The target is the phosphonate C-P lyase system protein PhnH, from Paenibacillaceae.

Target sequence: MPNPNLKELSFDSVHDTQEVYRILLHAMSRPGLVCELGERINRIDLPVGASKAAAAIALTLLDGEVAFAVQMQGHEAWAETIRRLTYSKLVDFTAADYVFVEGIEEVSLINQLQDQLKIGTLSSPEKSATVFIRVEGFAKSSIQAQGCSLKLTGPGIKTETNCYVAGLSLLWIESRARLVEEYPLGIDLIFYTEQGEIIAIPRTTVVEGVAEAWHM

Starting minibinder: DDDDDDSREFFRDAAENAAEYIEKLEELREAKSDEDDDLDLEAERLINELKFFLKFLSRRLKSNSAFKAAVAEELADLKEFIEEYEDEADEDDD

A model of the two together, with the target as the first chain:
Amino acid sequence: MPNPNLKELSFDSVHDTQEVYRILLHAMSRPGLVCELGERINRIDLPVGASKAAAAIALTLLDGEVAFAVQMQGHEAWAETIRRLTYSKLVDFTAADYVFVEGIEEVSLINQLQDQLKIGTLSSPEKSATVFIRVEGFAKSSIQAQGCSLKLTGPGIKTETNCYVAGLSLLWIESRARLVEEYPLGIDLIFYTEQGEIIAIPRTTVVEGVAEAWHM
Amino acid sequence: DDDDDDSREFFRDAAENAAEYIEKLEELREAKSDEDDDLDLEAERLINELKFFLKFLSRRLKSNSAFKAAVAEELADLKEFIEEYEDEADEDDD
């Protein structure tokens, strides 16, 4: 039996990150569109239960010139691994350029982020946080009990786009609304699933959200 | 360390170009905004892309050569779009 091609056994920090980057750009250009990170995330060598989708994003965007914060249950080792692999600075929310959090989370944490996240300055709005929120999916499901229906309008959207985000507290949408009140200041949100689906919500997108519960 | 200085200069220049292209696209959009909804939507999507791109560019002072190539390709595609957009605007002016 021939040996497998070792080149195809791991996440390629050059080619795979270029493709993830292009997918992130595509999602940002078309708010509300579900984009796919693809099977490449499965080639990331991480312990069982560790987010490979978040790792693909982190390996693409992080380096020694930026800082990140992580508040995902059971992901302390993940954060340290990402720090070692990227040489990025692992910091608290006040200094973070990229933030990784959970869609269902304590009110106190969501309020803390609202108070602490970088929103940029009028002269340098790009010096703001991008927040990656782990969610359960973008289709209504008989299993997931909590999610949000979102109506999106604004630049890059033809008329309007409607999407559903399973495993998202409406408080994230309400907190975002406060952070983007004074354009060009604000934050950008990206929802992602463990399967590598993403939806982006730039600060310029107008979001109307309603909490929904599903019961079967 | 020479590679670090070259990368900083490259990404700084790329960020300046991206910011300039955002301004150019916004000016062109305002001049034509009511005449071609599909072209205006495409420009909006490019502006969205460029704003995220600018955030990435402004922060990447040390990057491998593969990202330089991807950045250069994106800027070239954008320049080509702006030129085509400008040509259509000029043809509509009588």

All structures and binding outcomes here were predicted by computation, not measured.

The first design combined Arg45→His and Phe56→Tyr in the binder, and predicted binding went down. On helix 2, His45 kept arginine's packing and its hydrogen bond to the target's Gly156 backbone, while easing a like-charge encounter with target Arg30. Tyr56 lay against target Tyr21 and Leu61, as phenylalanine had. With so much preserved, the contacts did not explain the decline.

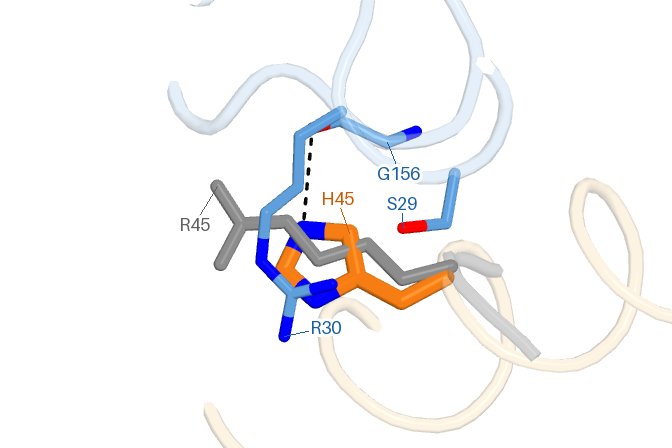
Arg45→His beside target Ser29, Arg30 and Gly156, with the old side chain in gray, the new one in orange and target residues in blue. Here and below, any dashes link polar atoms that lie close in one sampled model; the text counts only contacts that most of the models share.

The Leu41→Phe and Arg60→Gly variant lost predicted affinity. Phe41 covered the same target loop as leucine, Gly156 to Lys158, but the binder's Arg45 and Asn48 each lost a hydrogen bond to the target backbone. In the loop after helix 2, Gly60 gave up arginine's salt bridge to target Asp63. A new bridge from binder Lys62 to target Glu65 apparently could not compensate.

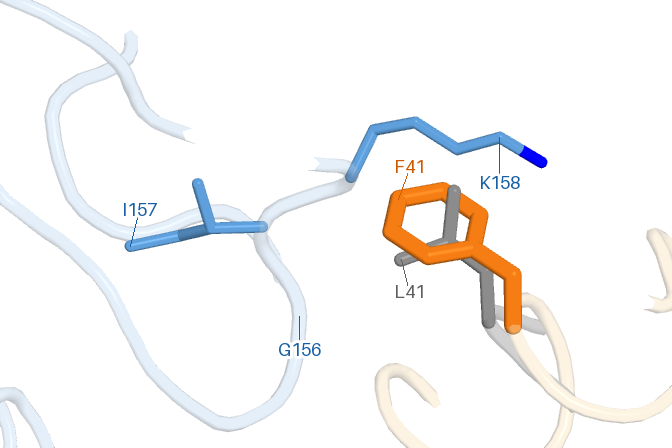
Leu41→Phe against target Gly156, Ile157 and Lys158.

For Glu49→Phe with Lys51→Val, the computed call was worse. Phe49 extended its position's contact from target Leu25 to Ser29. Val51 exchanged lysine's hydrogen bond to target Tyr183 for packing against Pro125, Glu126 and Arg203. Binder Lys55 also lost its salt bridge to target Asp188, and Arg45 its bond to the target backbone, suggesting that extra packing was a poor substitute for these polar links.

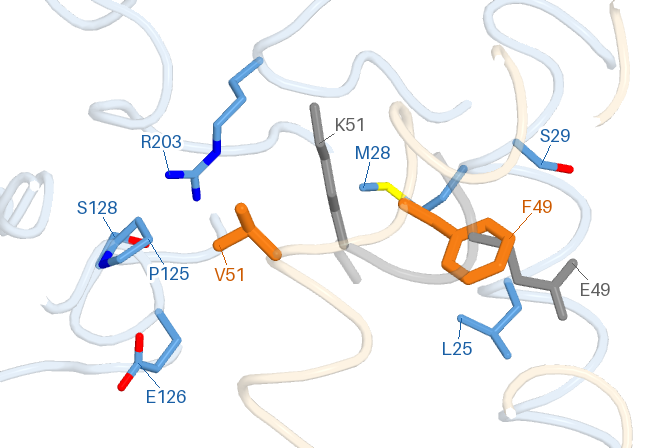
Lys51→Val and Glu49→Phe among target Leu25, Ser29, Pro125, Glu126 and Arg203.

The binder bearing Leu41→Phe and Glu49→Thr was predicted to stick far worse than the parent sequence, still the starting design. Both residues kept their target partners, the Gly156 loop and Leu25 respectively. However, binder Lys55 lost its salt bridge, and Arg45 and Asn48 lost the same hydrogen bonds as in the earlier Phe41 design. The bulky ring may have nudged helix 2 out of place.

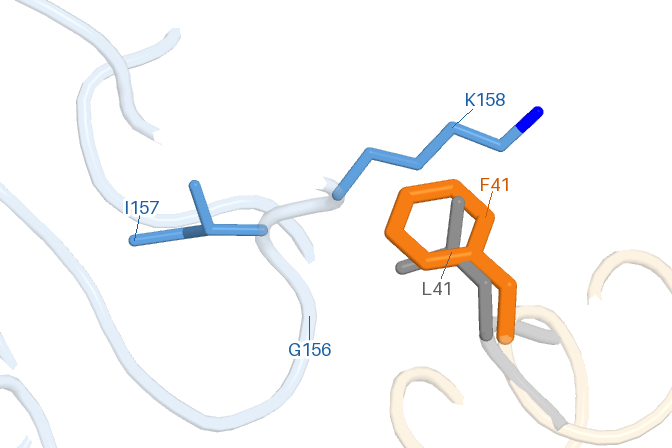
Leu41→Phe beside the target's Gly156, Ile157 and Lys158.

With Leu41→Tyr and Arg45→Pro, modelled binding fell sharply. The original residues both touched the target's Gly156 loop, but the variant could not be placed reliably, so its contacts were unknown. Proline lacks the backbone hydrogen a helix needs and could have distorted helix 2, though its effect could not be separated from tyrosine's.

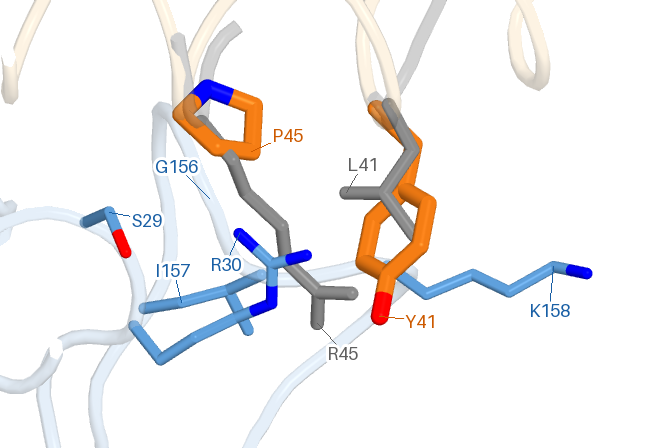
Arg45→Pro and Leu41→Tyr with target Ser29, Arg30 and Gly156 to Lys158.

The design carrying Phe52→Thr and Arg59→Lys was predicted to engage the target more tightly than the parent sequence. The smaller Thr52 still touched target Leu25 and Met28, but no longer Leu24. Lys59 left arginine's target partners, Val66 and Asp97, to rest against Glu65 and hydrogen-bond through its backbone to Asp63. Binder Phe56 reached target Tyr98, and binder Asp38 paired with target Lys158, although Arg60 lost its salt bridge. Less bulk at position 52 may have let the helix settle, but neither replacement was tested alone. Both were carried forward.

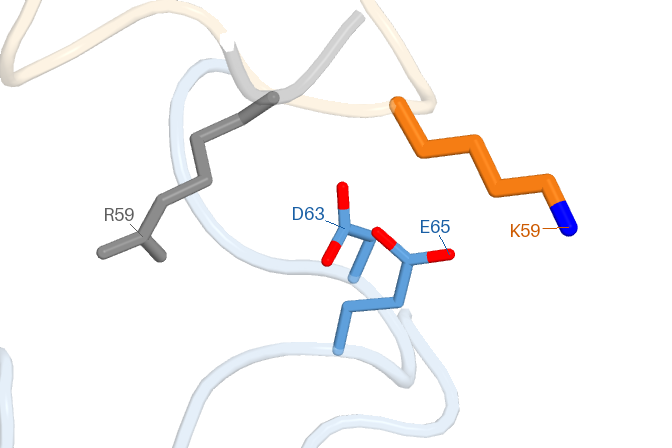
Arg59→Lys near target Asp63 and Glu65, with the old binder laid onto the new pose.

When Ser58→Glu and Phe67→Leu were made in this new parent sequence, predicted binding went down. Ser58 had only grazed the target, whereas Glu58 put a negative charge against target Glu126. On helix 3, Leu67 lost the ring's contacts with target Gln18 and Tyr21, and the binder shifted. Charge repulsion and lost packing were both plausible causes.

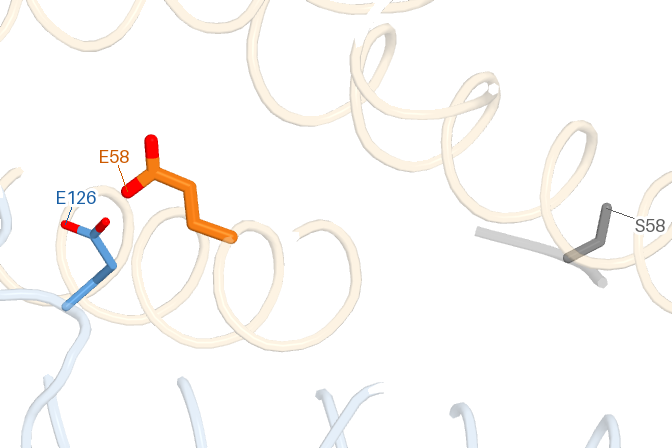
Ser58→Glu beside target Glu126, with the old binder laid onto the new pose.

The Lys51→Leu and Lys59→Arg variant lost a great deal of predicted affinity, and no dependable binding arrangement emerged. Leucine could not supply Lys51's hydrogen bond to target Tyr183. Position 59, which had touched target Asp63 and Glu65, merely returned to its starting residue. That made position 51 the likelier cause, without proving it.

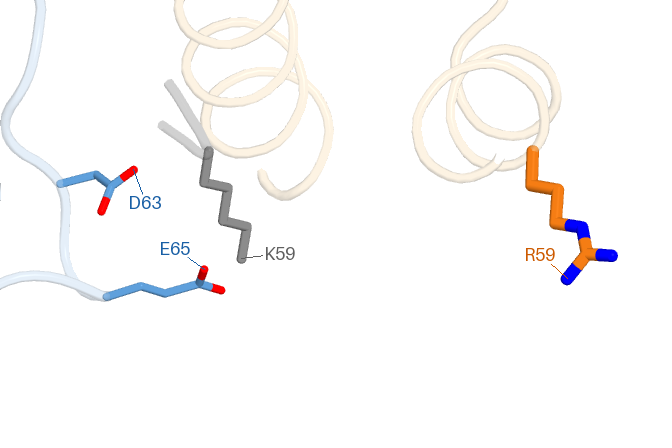
Lys59→Arg near target Asp63 and Glu65, with the variant laid onto the earlier design's pose.

For Lys55→Glu with Phe56→Leu, the prediction was far worse. Lys55 had hydrogen-bonded to target Thr130 and paired with Asp188. Glutamate found a salt bridge to target Arg203 instead, but faced Asp188 with a like charge. Phe56 had nestled among target Tyr21, Leu24, Leu61, Tyr98, Thr130 and Ile190, of which leucine retained only Tyr21. The binder moved, probably because neighboring anchors were disturbed together.

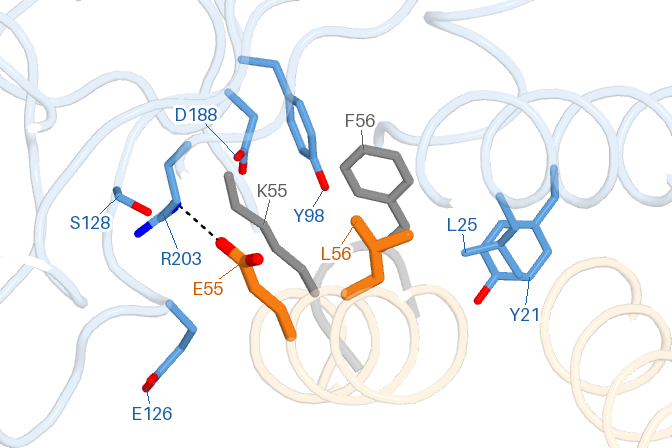
Lys55→Glu and Phe56→Leu among target Tyr21, Tyr98, Glu126, Asp188 and Arg203.

The binder bearing Leu61→Gly and Glu73→Ile was predicted to stick better than the parent sequence. Binder Leu61 had leaned on target Tyr21, whereas Gly61 hydrogen-bonded through its backbone to target Glu65. Ile73 packed against target Gln18, where the parent's glutamate had made no lasting contact. The binder shifted, losing some hydrogen bonds but bringing Asn48 against target Pro155 and Phe56 against target Leu25. A more flexible loop, a more hydrophobic helix 3, or both may have helped. This design became the parent sequence.

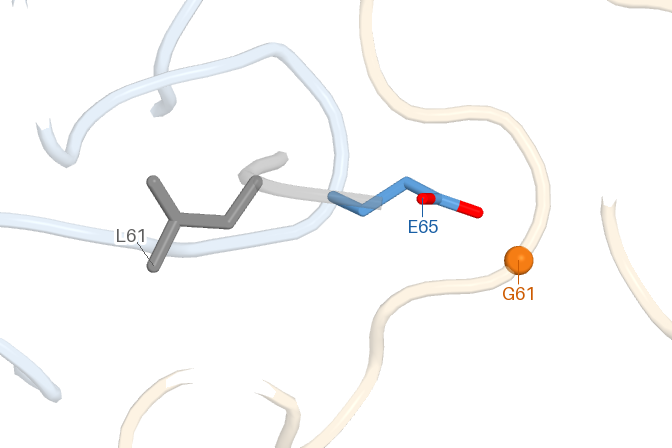
Binder Leu61→Gly beside target Glu65, with the old binder laid onto the new pose.

Making Ser58→Ala and Ala66→Val sent predicted binding steeply down. Ala58 lost serine's contact with target Glu126, while Val66 kept target Val14 but lost Ser13. Binder Arg60 also let go of target Val66 and Tyr98. Perhaps the branched valine fitted poorly where helix 3 met the target, or serine had helped shape the preceding loop.

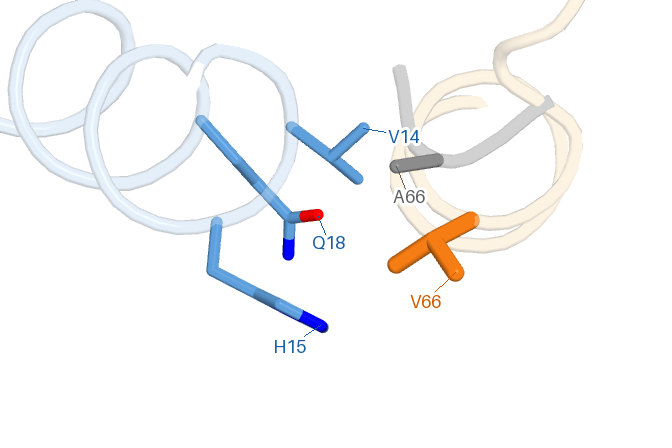
Ala66→Val near target Val14, His15 and Gln18, with the old binder laid onto the new pose.

The Leu41→Tyr and Phe56→Ile variant suffered a large loss of predicted affinity. Leu41 had covered the target's Gly156 loop, and Phe56 had touched target Tyr21, Leu25, Leu61 and Tyr98. The new complex was too uncertain to read contacts from, although isoleucine would plausibly fill that hydrophobic site less well than a flat ring.

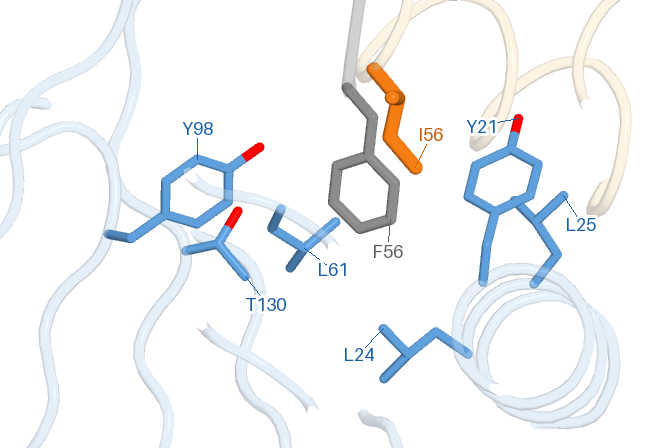
Phe56→Ile among target Tyr21, Leu24, Leu25, Leu61, Tyr98 and Thr130.

For Lys24→Arg with Leu41→Tyr, the computed verdict was far worse. Binder position 24, on helix 1, had no stable target contact before or after. Tyr41 kept target Ile157 and Lys158 but lost Gly156. Nearby, binder Glu44 and Asn48 stopped packing against target Pro155, and Arg45 lost its hydrogen bond to target Gly156. These clustered losses pointed toward the larger ring unsettling this end of the interface.

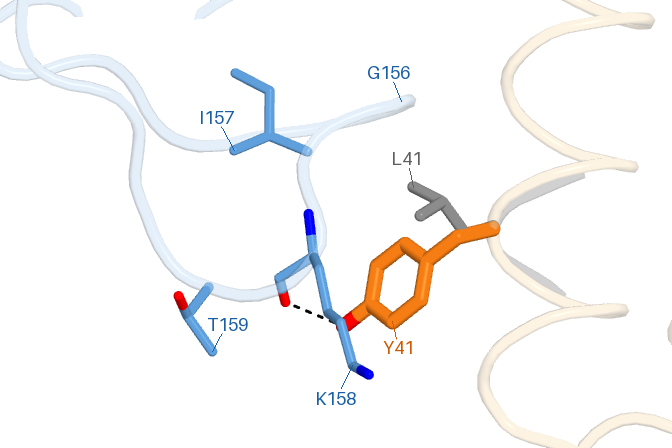
Leu41→Tyr beside target Gly156, Ile157, Lys158 and Thr159.

The design with Leu41→Gln and Lys51→Phe was expected to stick far worse than the parent sequence. It put a polar group where leucine had packed against the target's Gly156 loop, and a nonpolar ring where lysine had bonded to target Tyr183. Either mismatch could have mattered, but there was no trustworthy placement to check.

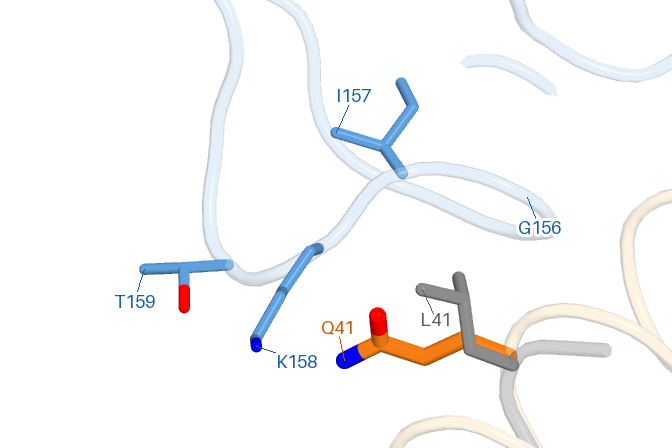
Leu41→Gln near target Gly156 to Thr159, with the variant laid onto the earlier design's pose.

With Arg45→Asn and Phe56→Trp, predicted binding dropped a long way, and the binder's position was unresolved. Asparagine may have been too short to reproduce arginine's contacts with target Ser29, Arg30 and Gly156. Tryptophan may have been too large for phenylalanine's site by target Tyr21 and Tyr98.

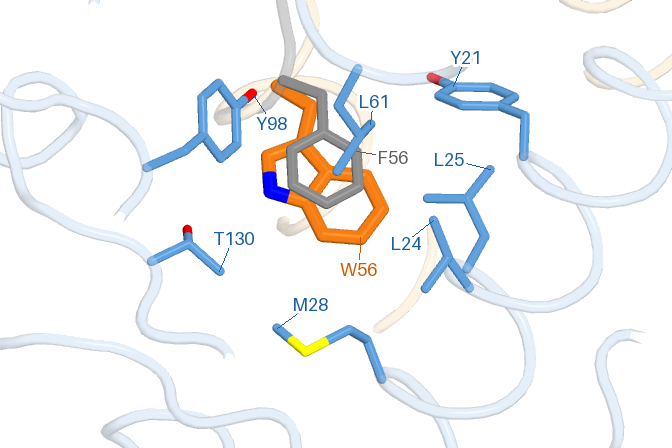
Phe56→Trp among target Tyr21, Leu25, Met28, Leu61 and Tyr98.

The binder bearing Glu44→Met and Glu74→Asp was modelled as engaging the target much less tightly than the parent sequence. Met44 still touched target Pro155 but lost glutamate's hydrogen bond to the Gly156 backbone. The shorter Asp74 traded packing against target Tyr21 and Leu25 for a salt bridge with Arg22, which apparently did not cover the losses.

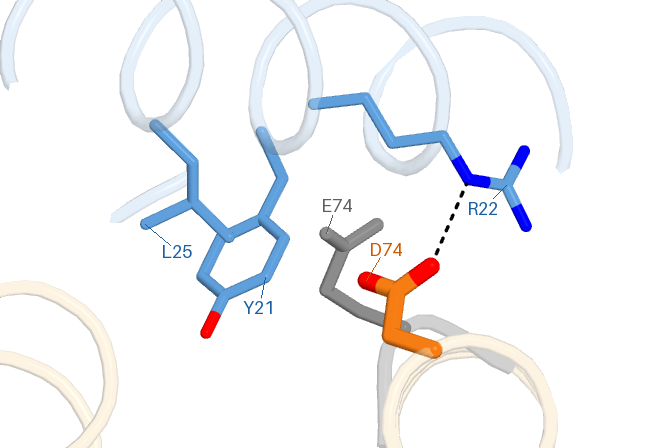
Glu74→Asp beside target Tyr21, Arg22 and Leu25.

The best design overall therefore carried Phe52→Thr, Arg59→Lys, Leu61→Gly and Glu73→Ile. It had a confidently modelled interface and was predicted to bind far better than the start.

Final sequence: DDDDDDSREFFRDAAENAAEYIEKLEELREAKSDEDDDLDLEAERLINELKTFLKFLSKRGKSNSAFKAAVAIELADLKEFIEEYEDEADEDDD

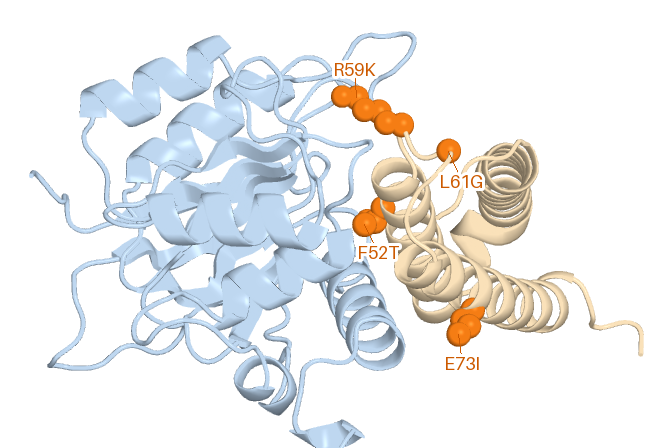
The final complex, with the target in pale blue, the binder in pale orange and side chains that differ from the start as orange spheres.

Because replacements always came in pairs, the preferences of single positions remain inferences. The predictions favored a binder whose helix 2 carried most of the interface. At one end, that meant a medium-sized aliphatic Leu41 against target Gly156 to Lys158, with Glu44, Arg45 and Asn48 hydrogen-bonding to the target backbone. Farther along, it meant Lys51 reaching target Tyr183, a positive Lys55 pairing with target Asp188, and a plain phenyl ring at 56 among target Tyr21, Leu25, Leu61 and Tyr98.

The predictions also favored a small Thr52 together with Lys59, and a flexible Gly61 together with a hydrophobic Ile73. In that arrangement, the binder's loop offered positive charges and hydrogen bonds to target Asp63, Glu65 and Asp97. Helix 3 set a small Ala66 against target Val14, and Phe67 and Glu74 against target Tyr21.

The changes to avoid, by these predictions, were aromatic residues or glutamine at binder position 41, shorter side chains at 45, hydrophobic ones at 51, negative charges at 55 or 58, and either larger rings or aliphatic side chains at 56.